The target is the arthropod pre-mRNA cleavage complex 2 protein Pcf11-like isoform X1.

Target sequence: MFASKSKEVADEYISSLSDLTINSKPLINMLTMLAEDNIEHAPAIVQAVETHLQKVRSDIKLPVLYLIDSIVKNVNGNYLNLFTQNIVNTFCDVFEKVDENTRASMWKLRQTWNDVFPPKNYFH

Starting minibinder sequence: MSISDEEVSKDAKEFRKRIKELEKAVKQVPPPFHRLFRKLFRMLYRLIEKLENAGEEDREELVKKLEKKFRKIGEEIEELKEEFKDLQ

Computed backbone of the complex, before any changes:
Amino acid sequence: MFASKSKEVADEYISSLSDLTINSKPLINMLTMLAEDNIEHAPAIVQAVETHLQKVRSDIKLPVLYLIDSIVKNVNGNYLNLFTQNIVNTFCDVFEKVDENTRASMWKLRQTWNDVFPPKNYFH
Amino acid sequence: MSISDEEVSKDAKEFRKRIKELEKAVKQVPPPFHRLFRKLFRMLYRLIEKLENAGEEDREELVKKLEKKFRKIGEEIEELKEEFKDLQ
Repeated sequence: MFASKSKEVADEYISSLSDLTINSKPLINMLTMLAEDNIEHAPAIVQAVETHLQKVRSDIKLPVLYLIDSIVKNVNGNYLNLFTQNIVNTFCDVFEKVDENTRASMWKLRQTWNDVFPPKNYFH
Repeated sequence: MSISDEEVSKDAKEFRKRIKELEKAVKQVPPPFHRLFRKLFRMLYRLIEKLENAGEEDREELVKKLEKKFRKIGEEIEELKEEFKDLQ
């Protein structure tokens, strides 16, 4: 359970995540800046993003994966370690739930992660 | 108050003026994006307050951080204006 301040930060970030309804680089960049600003609450932010990803429609899942990618690559810090914990399961679950064009995009994204996330993976 | 405090107060005033210019530019961006920009502007105001309260050794780094964030936010505004100009 997060401290009260971390919960408030996560609730505000969840509100911001609801604005990511299209694949927009500026939206992803703005959400990344907000994640950077709240890096001391990274566990709560990561949980918010992962929970949001499971809930959203399949057509919004790819933009959220691009957000995870942006946070890990551009902010880094504790976000990399935290996202690493679930990223294989998260990716595979999403991969099974989206259409073939989205899977192609996800595969391209996955190829950029070989030097990012430490465990190379059990990807079927 | 020291001369360093006066210099910081001048920089903070200029940064706040720049937020007002960014707010004006955001009006040309579609309304659904305005809420995210308001959150970014609250972040900028908080960083300016941090600059006003900073010791002298931290001030240069905070000014550089603020300048970088102003530049990036300005870039996002321009990209959104371009991306959605055909909707107007």

All structures here are computer models, and every effect on binding is predicted from them rather than measured.

## Step 1: E76S

On binder helix 3, E76 rests against target P26, N29 and M30 and hydrogen-bonds to N29. Can the E76S variant out-bind the starting design?

Prediction: No, it ties, so the start remains the running best. Serine keeps P26 and M30 but loses N29. New contacts from binder L80 to target L27 and binder E83 to target P26 may compensate.

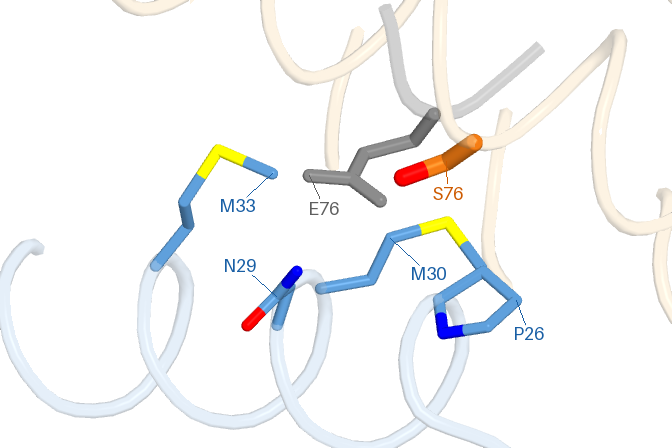
E76S beside target P26, N29, M30 and M33, with the old side chain gray, the new one orange and target residues blue. Dashes in these pictures mark polar contacts in a single prediction; only those that persist from model to model count as bonds in the text.

## Step 2: K39E/K69P

On binder helix 2, K39 salt-bridges target E12, hydrogen-bonds to S15 and S16, and touches L34. On helix 3, K69 pairs with target E36. How should K39E/K69P rank against the running best?

Prediction: Below it. Glutamate keeps L34 but puts negative charge beside E12, while proline loses E36. Charge repulsion and a proline-strained helix could both contribute.

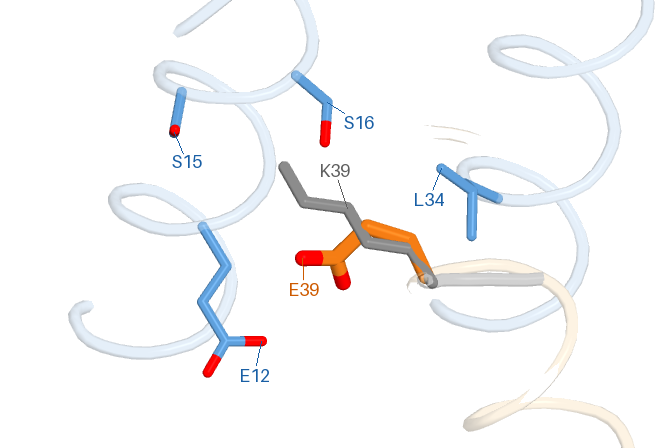
K39E beside target E12, S15, S16 and L34.

## Step 3: R35Y/L40W

On binder helix 2, R35 pairs with target D19 and hydrogen-bonds to S18 and the S15 backbone. Binder L40 nestles against target M30, M33 and L34. What does R35Y/L40W do to affinity?

Prediction: Reduces it sharply. The binder can no longer be placed reliably, so its contacts are unknown. Tryptophan may be too bulky for leucine's site.

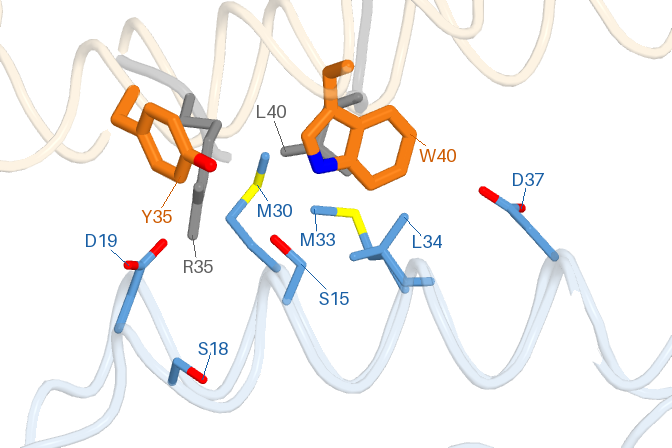
R35Y/L40W beside target S15, S18, D19, M30, M33 and L34.

## Step 4: I73T

I73, on binder helix 3, lies against target M33. Can the I73T variant out-bind the running best?

Prediction: Yes, it can, and I73T is carried forward. The smaller, more polar threonine only grazes M33, so the contacts do not explain the gain.

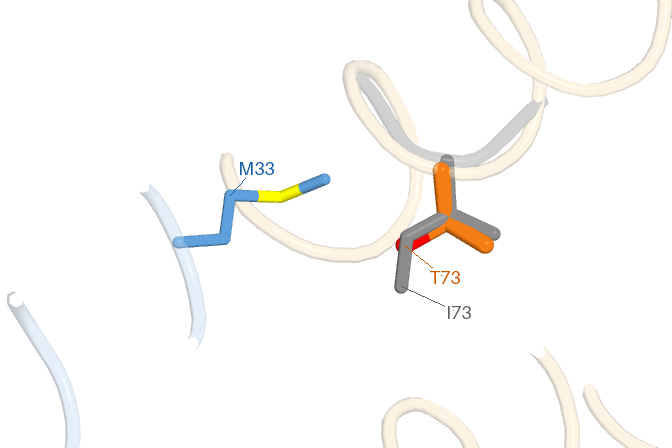
I73T beside target M33.

## Step 5: K68R

K68, on binder helix 3, has no consistent target partner. How should K68R rank against the running best?

Prediction: Level with it, so lysine stays. Arginine forms a salt bridge with target E36, perhaps adding little because binder K69 already pairs there.

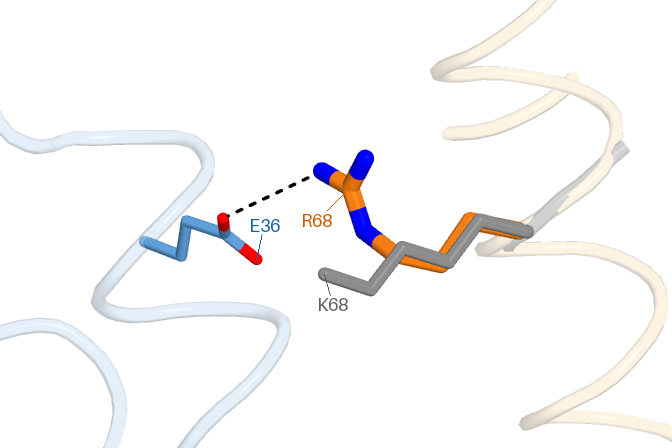
K68R beside target E36.

## Step 6: K72W/L80Y

On binder helix 3, K72 touches target M33 and L80 touches target P26. What does K72W/L80Y do to affinity?

Prediction: Reduces it greatly. No dependable bound arrangement emerges. Either larger aromatic side chain might crowd the interface.

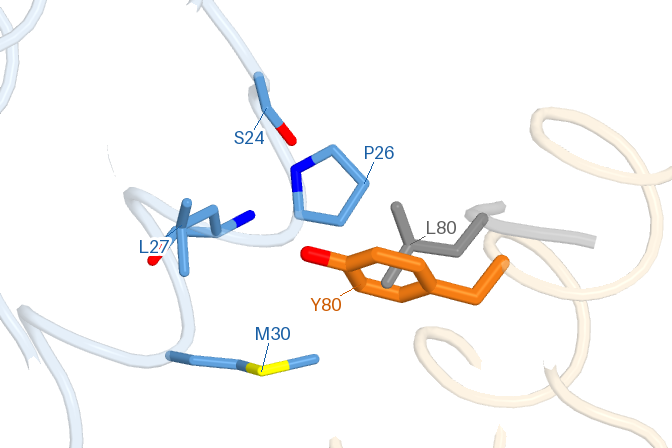
L80Y beside target S24, P26, L27 and M30.

## Step 7: F33Y/R46Q

On binder helix 2, F33 leans on target L27 and R46 salt-bridges target D37. Can F33Y/R46Q out-bind the running best?

Prediction: No, it falls short. Tyrosine keeps L27, while neutral glutamine loses D37. The missing charge pair is a likely cause, though tyrosine's hydroxyl may also matter.

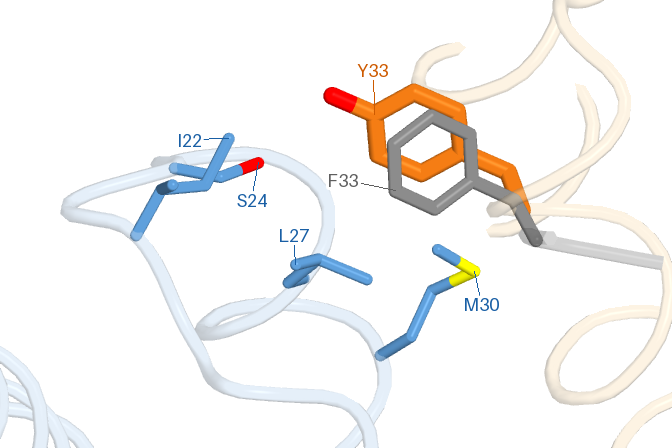
F33Y beside target I22, S24, L27 and M30.

## Step 8: R35E/F37N

On binder helix 2, R35 bonds with target S15, S18 and D19, while F37 meets target M30. Where should R35E/F37N rank against the running best?

Prediction: Level with it, and neither edit is kept. Glutamate loses arginine's partners, while asparagine still meets M30. New contacts may compensate: binder F33, L80 and E83 reach target D19, L27 and S24, respectively.

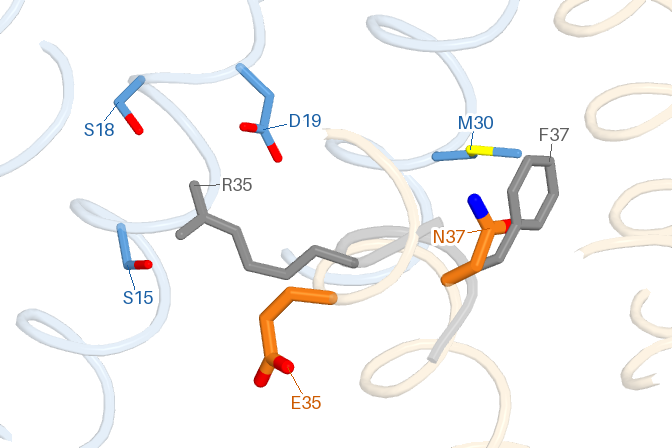
R35E/F37N beside target S15, S18, D19 and M30.

## Step 9: L40M/R46Y

Binder L40 sits against target M30, M33 and L34, and binder R46 pairs with target D37. What does L40M/R46Y do to affinity?

Prediction: Reduces it. Methionine keeps leucine's partners, but tyrosine loses D37. As in step 7, this suggests the salt bridge matters, although neither step isolates it.

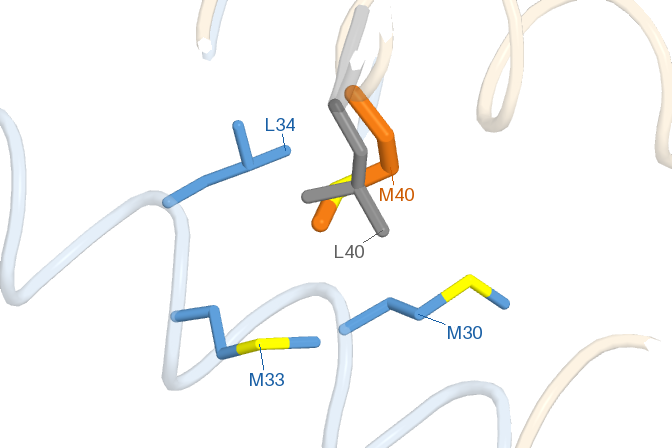
L40M beside target M30, M33 and L34.

## Step 10: K39R

Binder K39 salt-bridges target E12 and hydrogen-bonds to S15 and S16. Can K39R out-bind the running best?

Prediction: No, it falls short. Arginine keeps the serine bonds and hydrogen-bonds to the E12 backbone, but the salt bridge disappears. Lysine's shorter side chain probably positions the charge better.

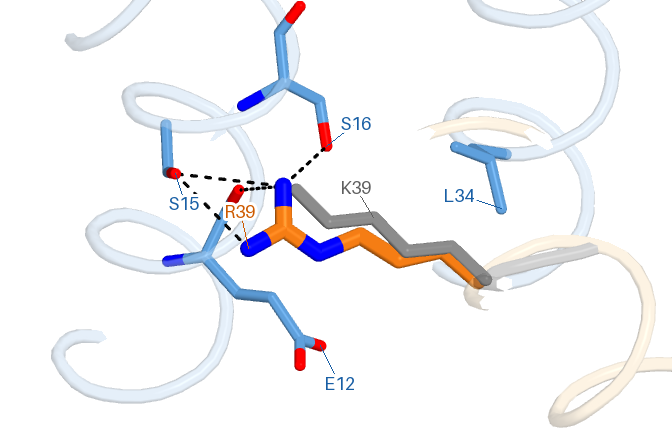
K39R beside target E12, S15, S16 and L34.

## Step 11: E79D

E79, on binder helix 3, just brushes target P26. How should E79D rank against the running best?

Prediction: Level with it, so glutamate stays. Aspartate also brushes P26, and binder L36 gains contact with target S16. So light a touch at position 79 probably makes length unimportant.

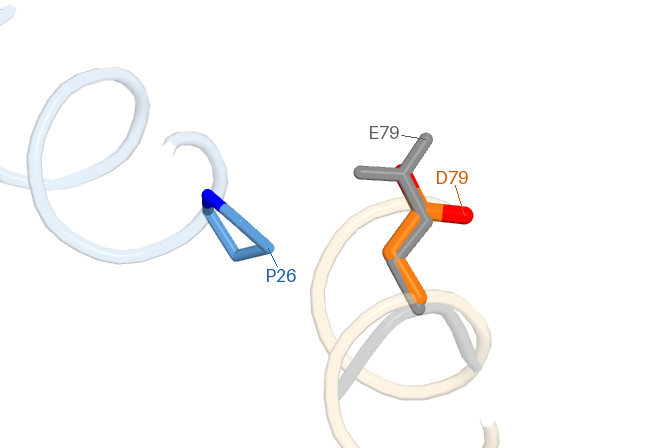
E79D beside target P26.

## Step 12: E76D/F84P

On binder helix 3, E76 contacts target P26, N29 and M30, and F84 touches target I22. What does E76D/F84P do to affinity?

Prediction: Leaves it about the same, and neither edit is kept. Aspartate retains P26 and the N29 hydrogen bond but loses M30, and proline loses I22. Binder L36 and K69 gain target S16 and M33, respectively. Proline may be tolerated this near the chain's end.

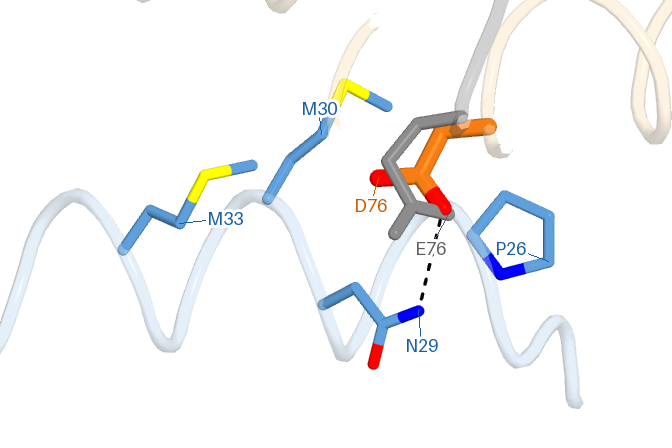
E76D beside target P26, N29, M30 and M33.

## Step 13: K10R/K69F

K10, on binder helix 1, makes no lasting target contact, while binder K69 salt-bridges target E36. Can K10R/K69F out-bind the running best?

Prediction: Yes, it can, and both edits are carried forward. Binder R10 remains unengaged, F69 lies against target M33 and E36, and binder K68 takes over the salt bridge. Binder R35 and L36 add contacts to target S15 and S16, while binder E76 loses target M30. Added nonpolar packing with the charge pair preserved is the likeliest explanation, though K69F is not tested alone.

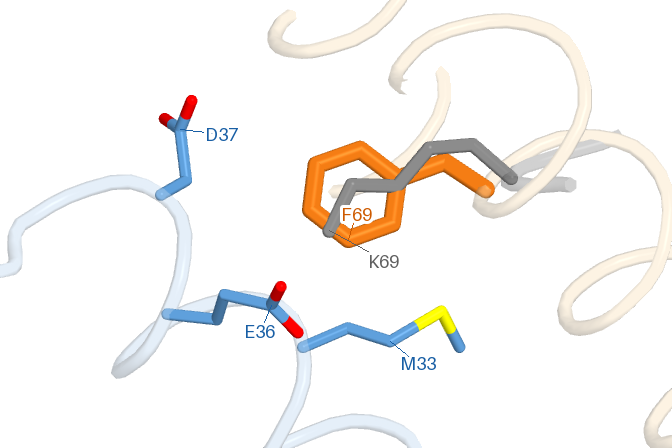
K69F beside target M33, E36 and D37.

## Step 14: R35K/F37Y

Binder R35 hydrogen-bonds to target S15 and S18 and pairs with D19, while binder F37 touches target M30. How should R35K/F37Y rank against the running best?

Prediction: Far below it. Lysine keeps only D19, and tyrosine loses M30. Binder E79 leaves target P26, though binder K65 gains a salt bridge with target D37. Since step 8 tolerates losing arginine's bonds, tyrosine may be the larger problem, but the edits are not separated.

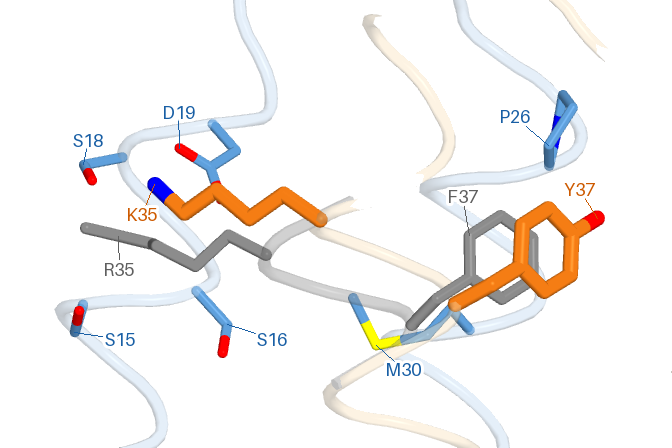
R35K/F37Y beside target S15, S18, D19, P26 and M30.

## Step 15: A25L

A25, on binder helix 1, has no regular contact with the target. What does A25L do to affinity?

Prediction: Leaves it essentially alone, so alanine stays. Leucine finds no target partner either, which probably explains the tie.

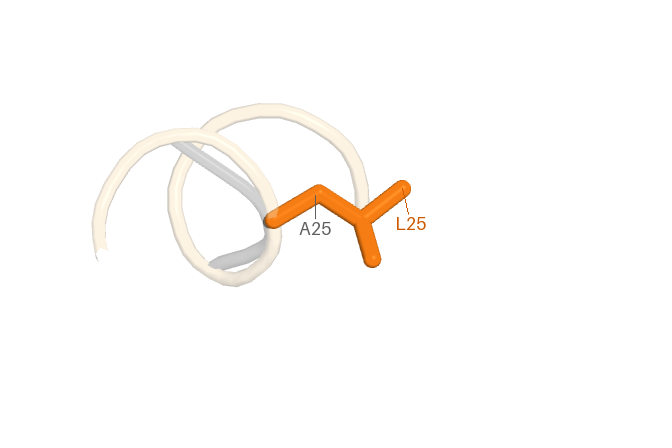
A25L, with no target residue near enough to draw.

## Step 16: E76S

Binder E76 now touches target P26 and N29, hydrogen-bonding to the latter. Can E76S out-bind the running best in this setting?

Prediction: No, it ties, so glutamate stays. Serine trades N29 for M30, and binder M43 gains target M33. The hydrogen bond again appears dispensable.

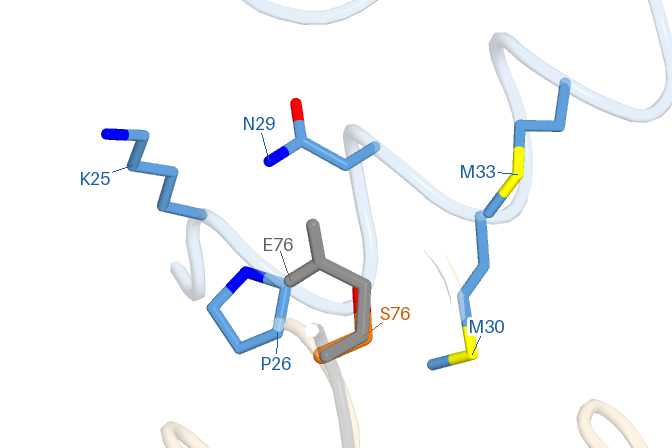
E76S beside target K25, P26, N29, M30 and M33.

## What does this target want from a binder?

The overall best design is K10R/K69F/I73T, predicted to bind better than the start and modelled with a confident interface.

Final sequence: MSISDEEVSRDAKEFRKRIKELEKAVKQVPPPFHRLFRKLFRMLYRLIEKLENAGEEDREELVKKLEKFFRKTGEEIEELKEEFKDLQ

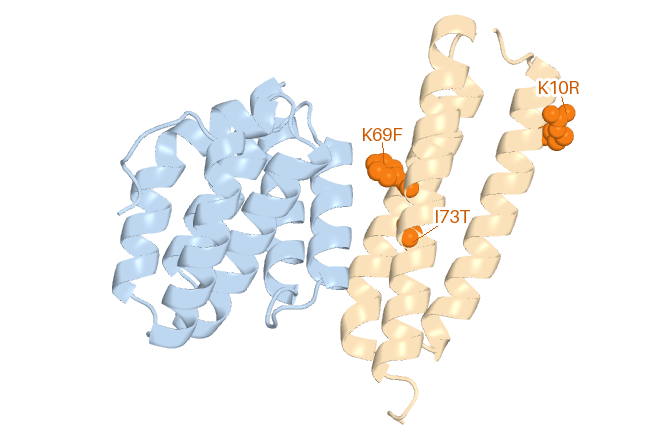
The whole final complex, with the target pale blue, the binder pale orange and side chains that differ from the start as orange spheres.

The predictions favor a nonpolar center, with binder F33, L36, F37, L40 and F69 covering target L27, M30, L31, M33 and L34. Around it, they favor positive charges facing the target's acids: binder K39 and R42 at E12, K68 at E36, and probably R46 at D37. Lysine is preferred to arginine at binder position 39, and threonine to isoleucine at 73. Positions 76 and 79 tolerate shorter polar side chains.

The predictions disfavor the paired edits that put larger aromatics at binder positions 37, 40, 72 or 80, remove the charge at 46, or combine an acid at 39 with proline at 69. Each of these warnings applies to a pair, so the cost of any one edit remains an inference.